# Mutating a minibinder against TnpV

The target was the TnpV protein from Eubacteriales: MTIGKYGMLRRTFLKENRKNWYQSMMLTGKLDSHLMEIEKAAGERMEVLMKSLQEKHPAPNKKTDQMAWMAHMNSLTLMAEESILTELVYS

Starting binder: MKEQKKIGLRILKQIAEDNPEAQEILTKLLEKPDISEEDIVEAFKEVLKEAEPYLSYGQKYFLKAFIED

The two are predicted to dock like this:
Amino acid sequence: MTIGKYGMLRRTFLKENRKNWYQSMMLTGKLDSHLMEIEKAAGERMEVLMKSLQEKHPAPNKKTDQMAWMAHMNSLTLMAEESILTELVYS
Amino acid sequence: MKEQKKIGLRILKQIAEDNPEAQEILTKLLEKPDISEEDIVEAFKEVLKEAEPYLSYGQKYFLKAFIED
């Protein structure tokens, strides 16, 4: 796994809001491994969150209510993404 | 039917806001005089294929779930 969107956001966040921690990881050569770990964790957490959210908020029938299904699923992914950003990327 | 196309285009526009590859796909789609539901489905497939590195995990999750029956 390479550094993607969430790893890059994490890098910017650390550089701007956690300067001592950022410098420490740069000096010890651990910054890239940390960013890769965040990227991996974000993906794994999306899967867990989407399973949980769908159990709590079942989607309408995709075949008969495609419009409602699309809106519902998009809403759940936005909720999960917000949680991942606040709890993992911007912490 | 008309509302389904509106929602599909809205989601595609959301993806394109910070994704240059998706923006190019959206632009080509909007050039069509009469956009069908199939055109939107093909656009979603193309976005997942061509723009994946720039998609959020939520966007990838949605696109995969929508395309897979």

All structures and binding changes here were computed from predicted interfaces, not measured.

## Ser56Thr/Gly58Tyr

In the starting binder, the first template, loop residue Ser56 touched target Lys5 and hydrogen-bonded to Glu81, while Gly58 in helix 4 grazed the target. The variant ranked worse and could not be placed reliably. Perhaps tyrosine needed more room than glycine's site offered.

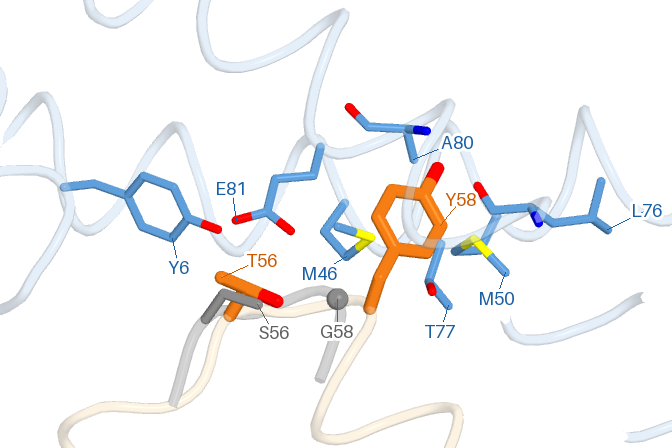
Ser56Thr/Gly58Tyr overlaid on the template pose near target Tyr6 and Glu81, with old side chains gray, new ones orange and target residues blue. Throughout, dashed lines are the polar contacts of just the one model drawn; the text follows the consensus of the predictions, so the two can differ.

## Ile11Met/Tyr61Glu

Ile11 in helix 1 lay against target Met70 and Asn74; Tyr61 in helix 4 contacted target Glu47, Met50 and Thr77 and hydrogen-bonded to Gln54. Predicted affinity decreased, and no dependable pose emerged. Glutamate may have been repelled by target Glu47.

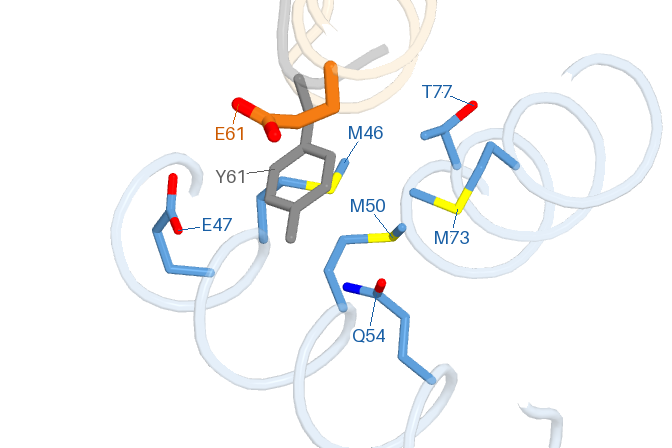
Tyr61Glu overlaid on the template pose near target Glu47, Met50 and Gln54.

## Phe66Ala

Phe66 in helix 4 nestled against target Gln66, Trp69 and Met70, its backbone hydrogen-bonding to Lys62. Alanine was predicted to be deleterious. The binder's placement became uncertain, suggesting that this template relied on the ring's packing.

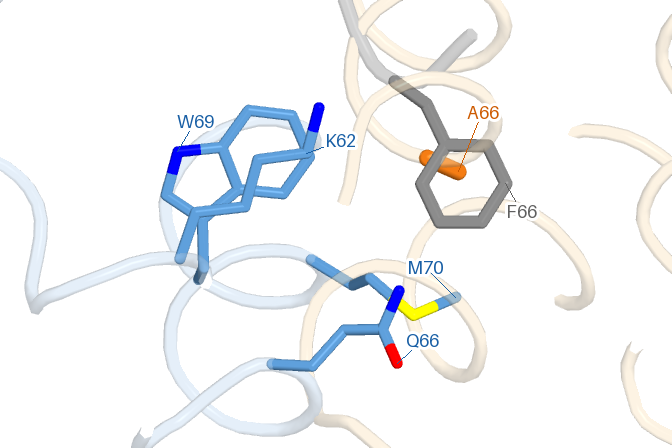
Phe66Ala overlaid on the template pose near target Trp69 and Met70.

## Ile7Gln/Ile11Phe/Tyr61Phe/Phe66Glu

Ile7 in helix 1 touched target Met67, Ile11 and Phe66 met target Met70, and Tyr61 hydrogen-bonded to target Gln54. The combination was computed to be unfavorable and gave no reliable pose. Polar replacements at 7 and 66 probably suited the methionines poorly.

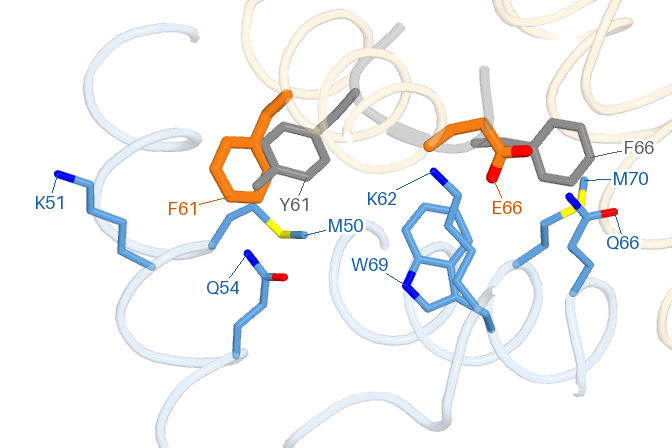
Tyr61Phe/Phe66Glu near target Met50, Gln54, Trp69 and Met70.

## Glu37Met/Tyr54Glu

In helix 3, Glu37 had no lasting target contact and Tyr54 only brushed target Lys5. Predicted affinity increased greatly, and this variant became the template.

Met37 reached target Met70, plausibly extending the hydrophobic interface, while Glu54 stayed peripheral. Binder Phe62 gained contact with target Trp69, and the hydrogen bond to target Glu81 passed from binder Ser56 to the Gly58 backbone.

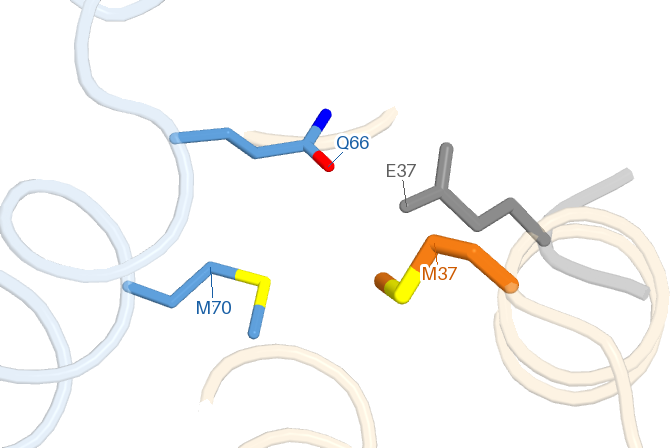
Glu37Met near target Gln66 and Met70.

## Ile11Phe

Ile11 rested on target Met70 and Asn74. With phenylalanine, the design was far less likely to bind, by the model. No trustworthy pose remained; the rigid ring was probably too bulky for the site.

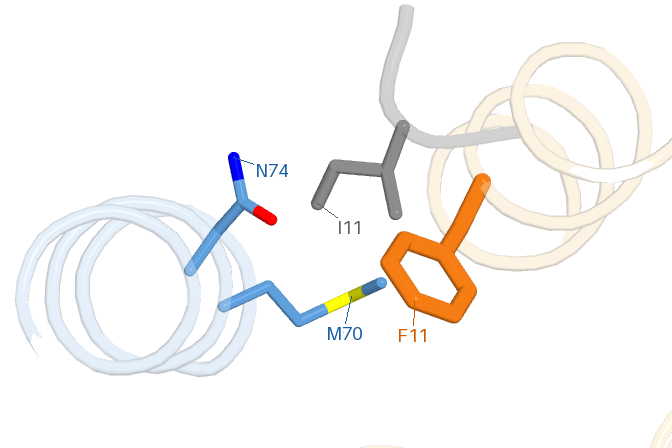
Ile11Phe near target Met70 and Asn74.

## Met37Leu

The template's Met37 leaned on target Met70. Leucine ranked worse. It only grazed target Gln66, and binder Phe62 lost target Trp69. Methionine's longer, unbranched chain apparently supplied reach that leucine lacked.

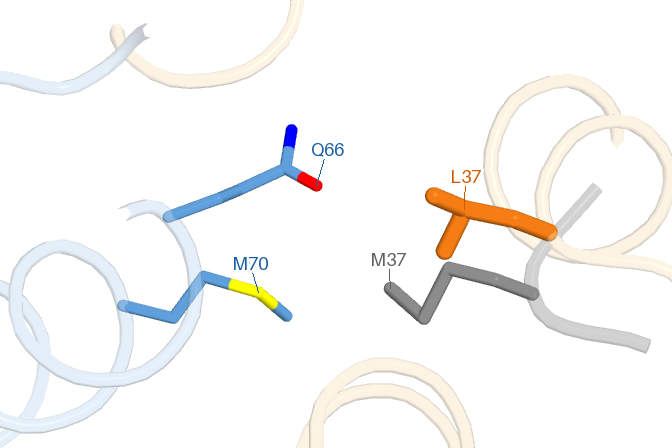
Met37Leu near target Gln66 and Met70.

## Glu3Ala

Glu3 in helix 1 sat against target Met67. The mutation was predicted to be beneficial and entered the template. Alanine kept that contact, so the gain may have come from removing a charge beside a nonpolar side chain.

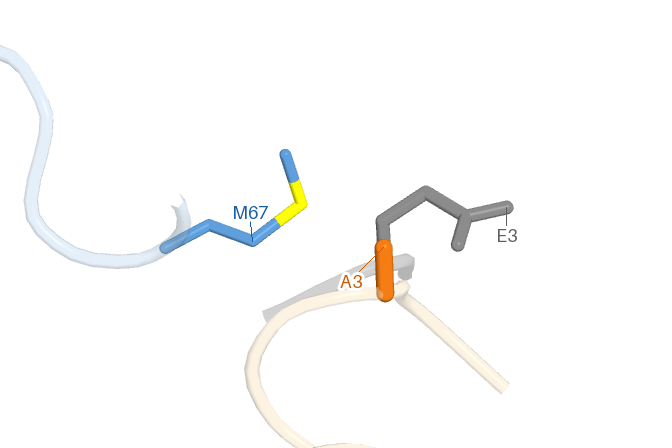
Glu3Ala near target Met67.

## Gly8Asp/Glu54Ala/Tyr61Lys/Asp69Glu

Gly8 in helix 1, Glu54 and terminal Asp69 lightly touched target Met70, Lys5 and Lys62, respectively; Tyr61's partners now included target Met73. Predicted affinity decreased sharply, leaving no credible pose. Losing the ring or placing aspartate near target Met70 could each have contributed.

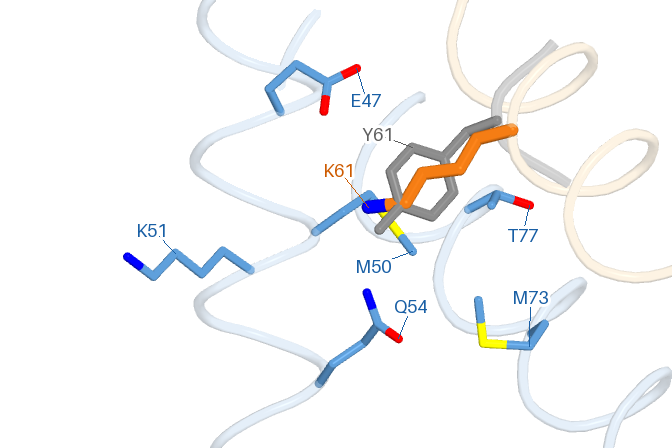
Tyr61Lys overlaid on the template pose near target Glu47, Met50 and Met73.

## Phe66Ala on the updated template

Phe66 still contacted target Gln66, Trp69 and Met70. This time alanine was predicted to be neutral, and it was not adopted.

Ala66 kept contact with target Trp69 and the backbone bond to Lys62. Binder Met37 gained target Gln66, while binder Phe62 lost target Trp69. Met37 may have made the ring dispensable by covering the same patch: a mutation's effect can depend on its template.

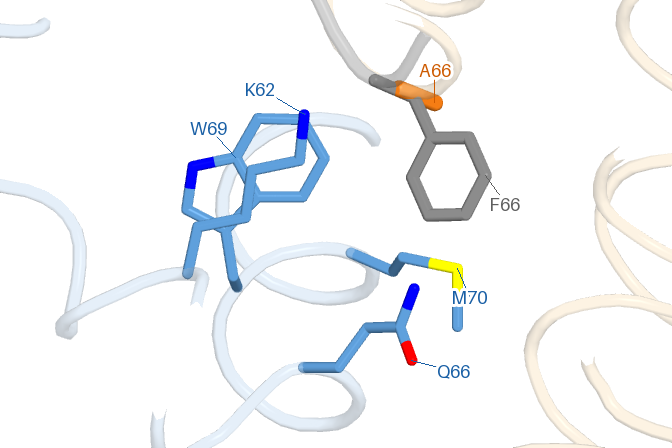
Phe66Ala near target Lys62, Gln66, Trp69 and Met70.

## Glu54Ala

Glu54 made only glancing contact with target Lys5. Its replacement was computed to be unfavorable. Alanine grazed the same lysine, which even gained a salt bridge to binder Asp18, so the contacts did not explain the result. Longer-range charge attraction may have mattered.

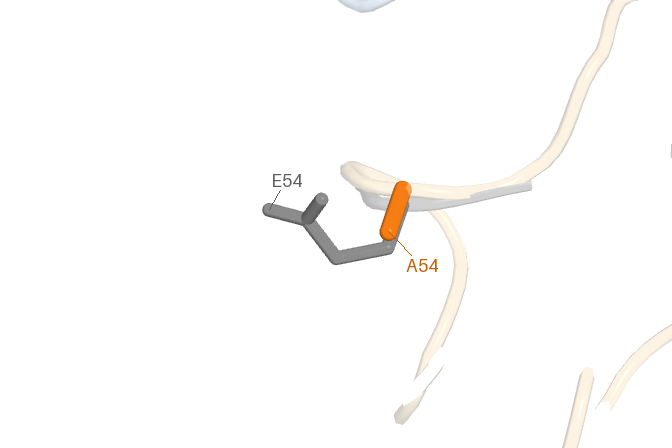
Glu54Ala, with no target residue close enough to draw.

## Gln4Ala/Ile7Val/Glu21Ile/Phe66Ala

Gln4 and Ile7 in helix 1 touched target Met67, Ile7 and Phe66 touched target Met70, and Glu21 in helix 2 had no steady target partner. The variant ranked better and became the template.

Ala4 retained target Met67, Val7 added target Ala71, and the contact changes seen with Phe66Ala alone recurred. Smaller side chains may have seated helix 1 more snugly, though no single mutation could be credited.

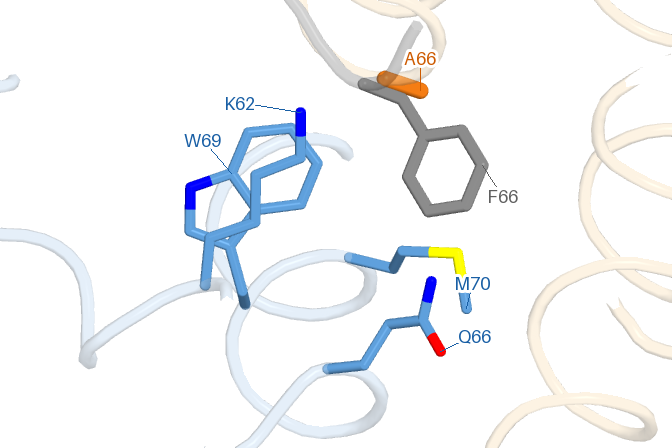
Phe66Ala near target Gln66, Trp69 and Met70.

## Ala3Glu/Val7Ala/Glu54Tyr/Tyr61Phe

Ala3 and Val7 contacted target Met67, Glu54 skimmed target Lys5, and Tyr61 hydrogen-bonded to target Gln54. Together the mutations were predicted to be strongly deleterious.

Ala7 scarcely reached the target, Phe61 kept only target Met50 and Met73, and binder Gly58 lost its bond to target Glu81. Weaker packing and the missing hydroxyl probably compounded the reversal of earlier mutations at 3 and 54.

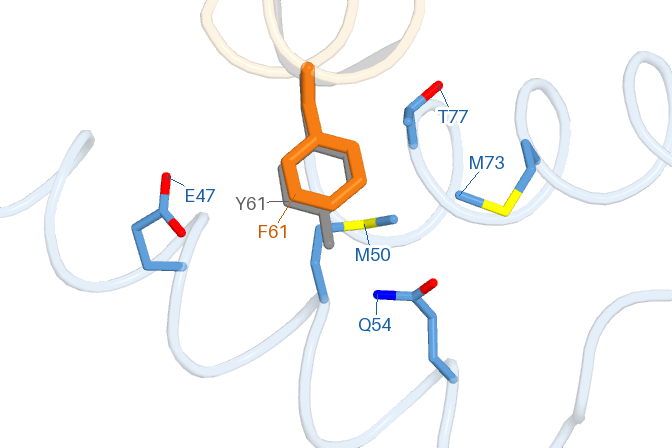
Tyr61Phe near target Met50, Gln54 and Met73.

## Ala3Met/Val7Ile/Ile11Trp/Ser56Trp

Ala3, Val7 and Ile11 lined the target helix from Met67 to Asn74, and Ser56 touched target Lys5. This variant ranked far worse, with no reliable placement. Every side chain grew, so crowding was plausible, as with Ile11Phe.

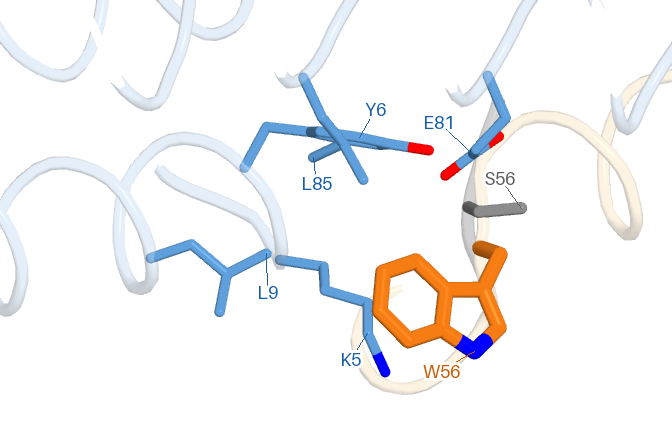
Ser56Trp near target Lys5, Tyr6 and Glu81.

## Val7Ala/Met37Glu

Val7 contacted target Met67, Met70 and Ala71, while Met37 covered target Gln66 and Met70. A large decrease in predicted affinity followed. Ala7 lost target Ala71, and Glu37 merely brushed target Gln66, consistent with poorer burial of this nonpolar patch.

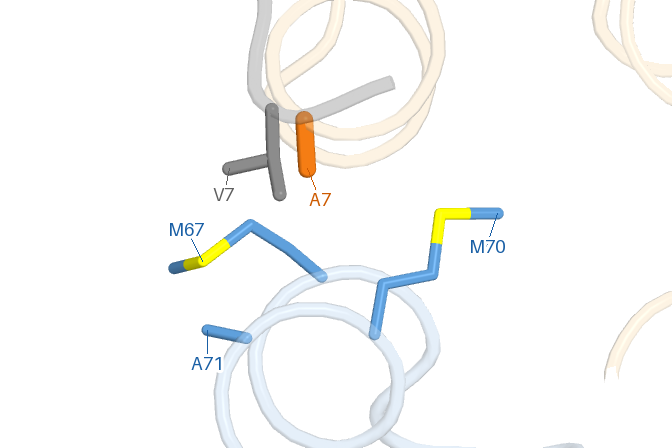
Val7Ala near target Met67, Met70 and Ala71.

## Gln14Met/Met37Leu/Glu54Asp/Tyr61His

Gln14 in helix 1 and Tyr61 hydrogen-bonded to target Asn74 and Gln54, respectively; Met37 touched target Met70, and Glu54 grazed target Lys5. The set was computed to be highly unfavorable, and its pose was uncertain. Methionine could not replace glutamine's hydrogen bond, possibly adding to the cost already seen for Met37Leu.

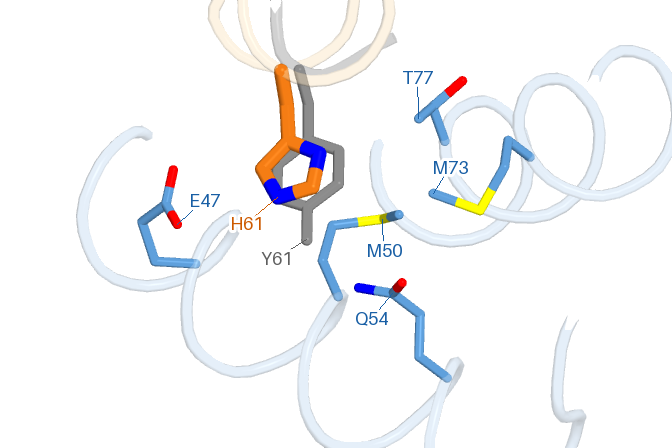
Tyr61His near target Glu47, Met50 and Gln54.

## Asp18Asn/Phe44Tyr/Tyr57Leu/Phe62Gln

Asp18 in helix 1 had no steady target contact, and Phe44 in helix 3 touched target Met70. In helix 4, Tyr57 lay among target Tyr6, Ala42, Gly43 and Met46 and hydrogen-bonded to Glu39, while Phe62 covered target Met70, Met73 and Asn74. By the model, binding became much less likely.

Leu57 gained target Ile84 but lost Glu39, Tyr44 disengaged, and Gln62 kept only faint contacts. Helix 1's contacts also shifted, with binder Arg10 meeting target Met67 and Met70. Lost aromatic packing was a likely cause.

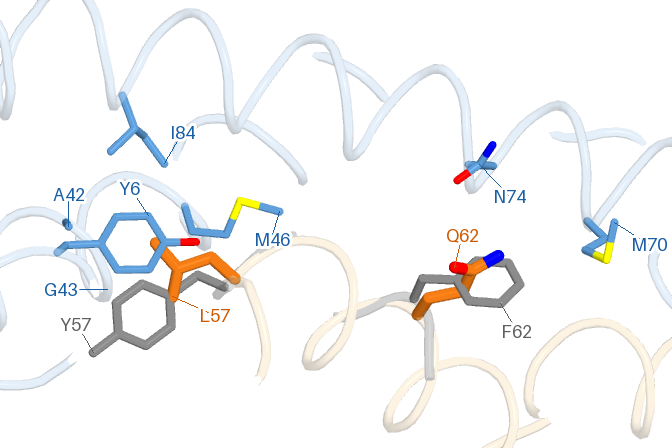
Tyr57Leu/Phe62Gln near target Tyr6, Met46, Met70 and Asn74.

## Ala4Asn/Phe62Pro

Ala4 touched target Met67, and Phe62 rested on target Met70, Met73 and Asn74. The pair ranked far worse and yielded no dependable pose. Proline removed the aromatic ring and, lacking a backbone amide hydrogen, may have distorted helix 4.

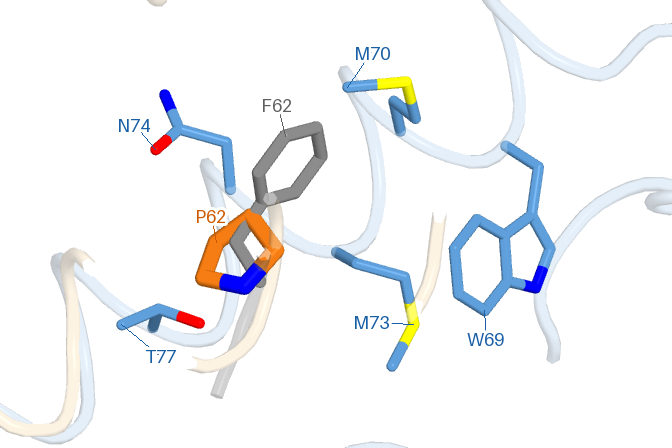
Phe62Pro near target Met70, Met73 and Asn74.

## What TnpV wants from a binder

The best design carried Glu3Ala/Gln4Ala/Ile7Val/Glu21Ile/Glu37Met/Tyr54Glu/Phe66Ala and ranked far better than the start: MKAAKKVGLRILKQIAEDNPIAQEILTKLLEKPDISMEDIVEAFKEVLKEAEPELSYGQKYFLKAAIED

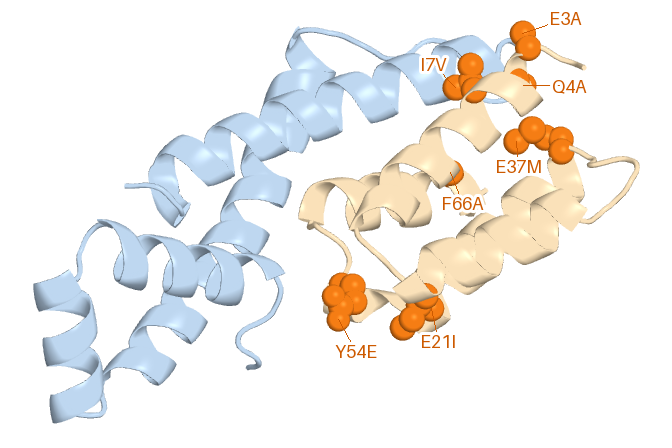
The final complex, with the target pale blue, the binder pale orange and mutated side chains as orange spheres.

The predictions favored nonpolar cover for target Met67 and Met70: small residues at binder positions 3 and 4, valine or isoleucine at 7, isoleucine at 11, a long, flexible methionine at 37, and phenylalanines at 44 and 62. The ring at 66 was dispensable only in templates carrying Met37.

They also favored keeping binder Tyr57 and Tyr61, which combined packing with hydrogen bonds to target Glu39 and Gln54, and binder Gln14, which bonded to target Asn74. These residues, like Phe44 and Phe62, were only mutated alongside others, so their individual importance remained inferred. At binder position 54, glutamate outranked alanine despite little contact.

The predictions disfavored aromatic bulk at 11, shorter reach at 37, and combinations that enlarged 56 or 58, replaced Tyr61, or put glutamine or proline at 62.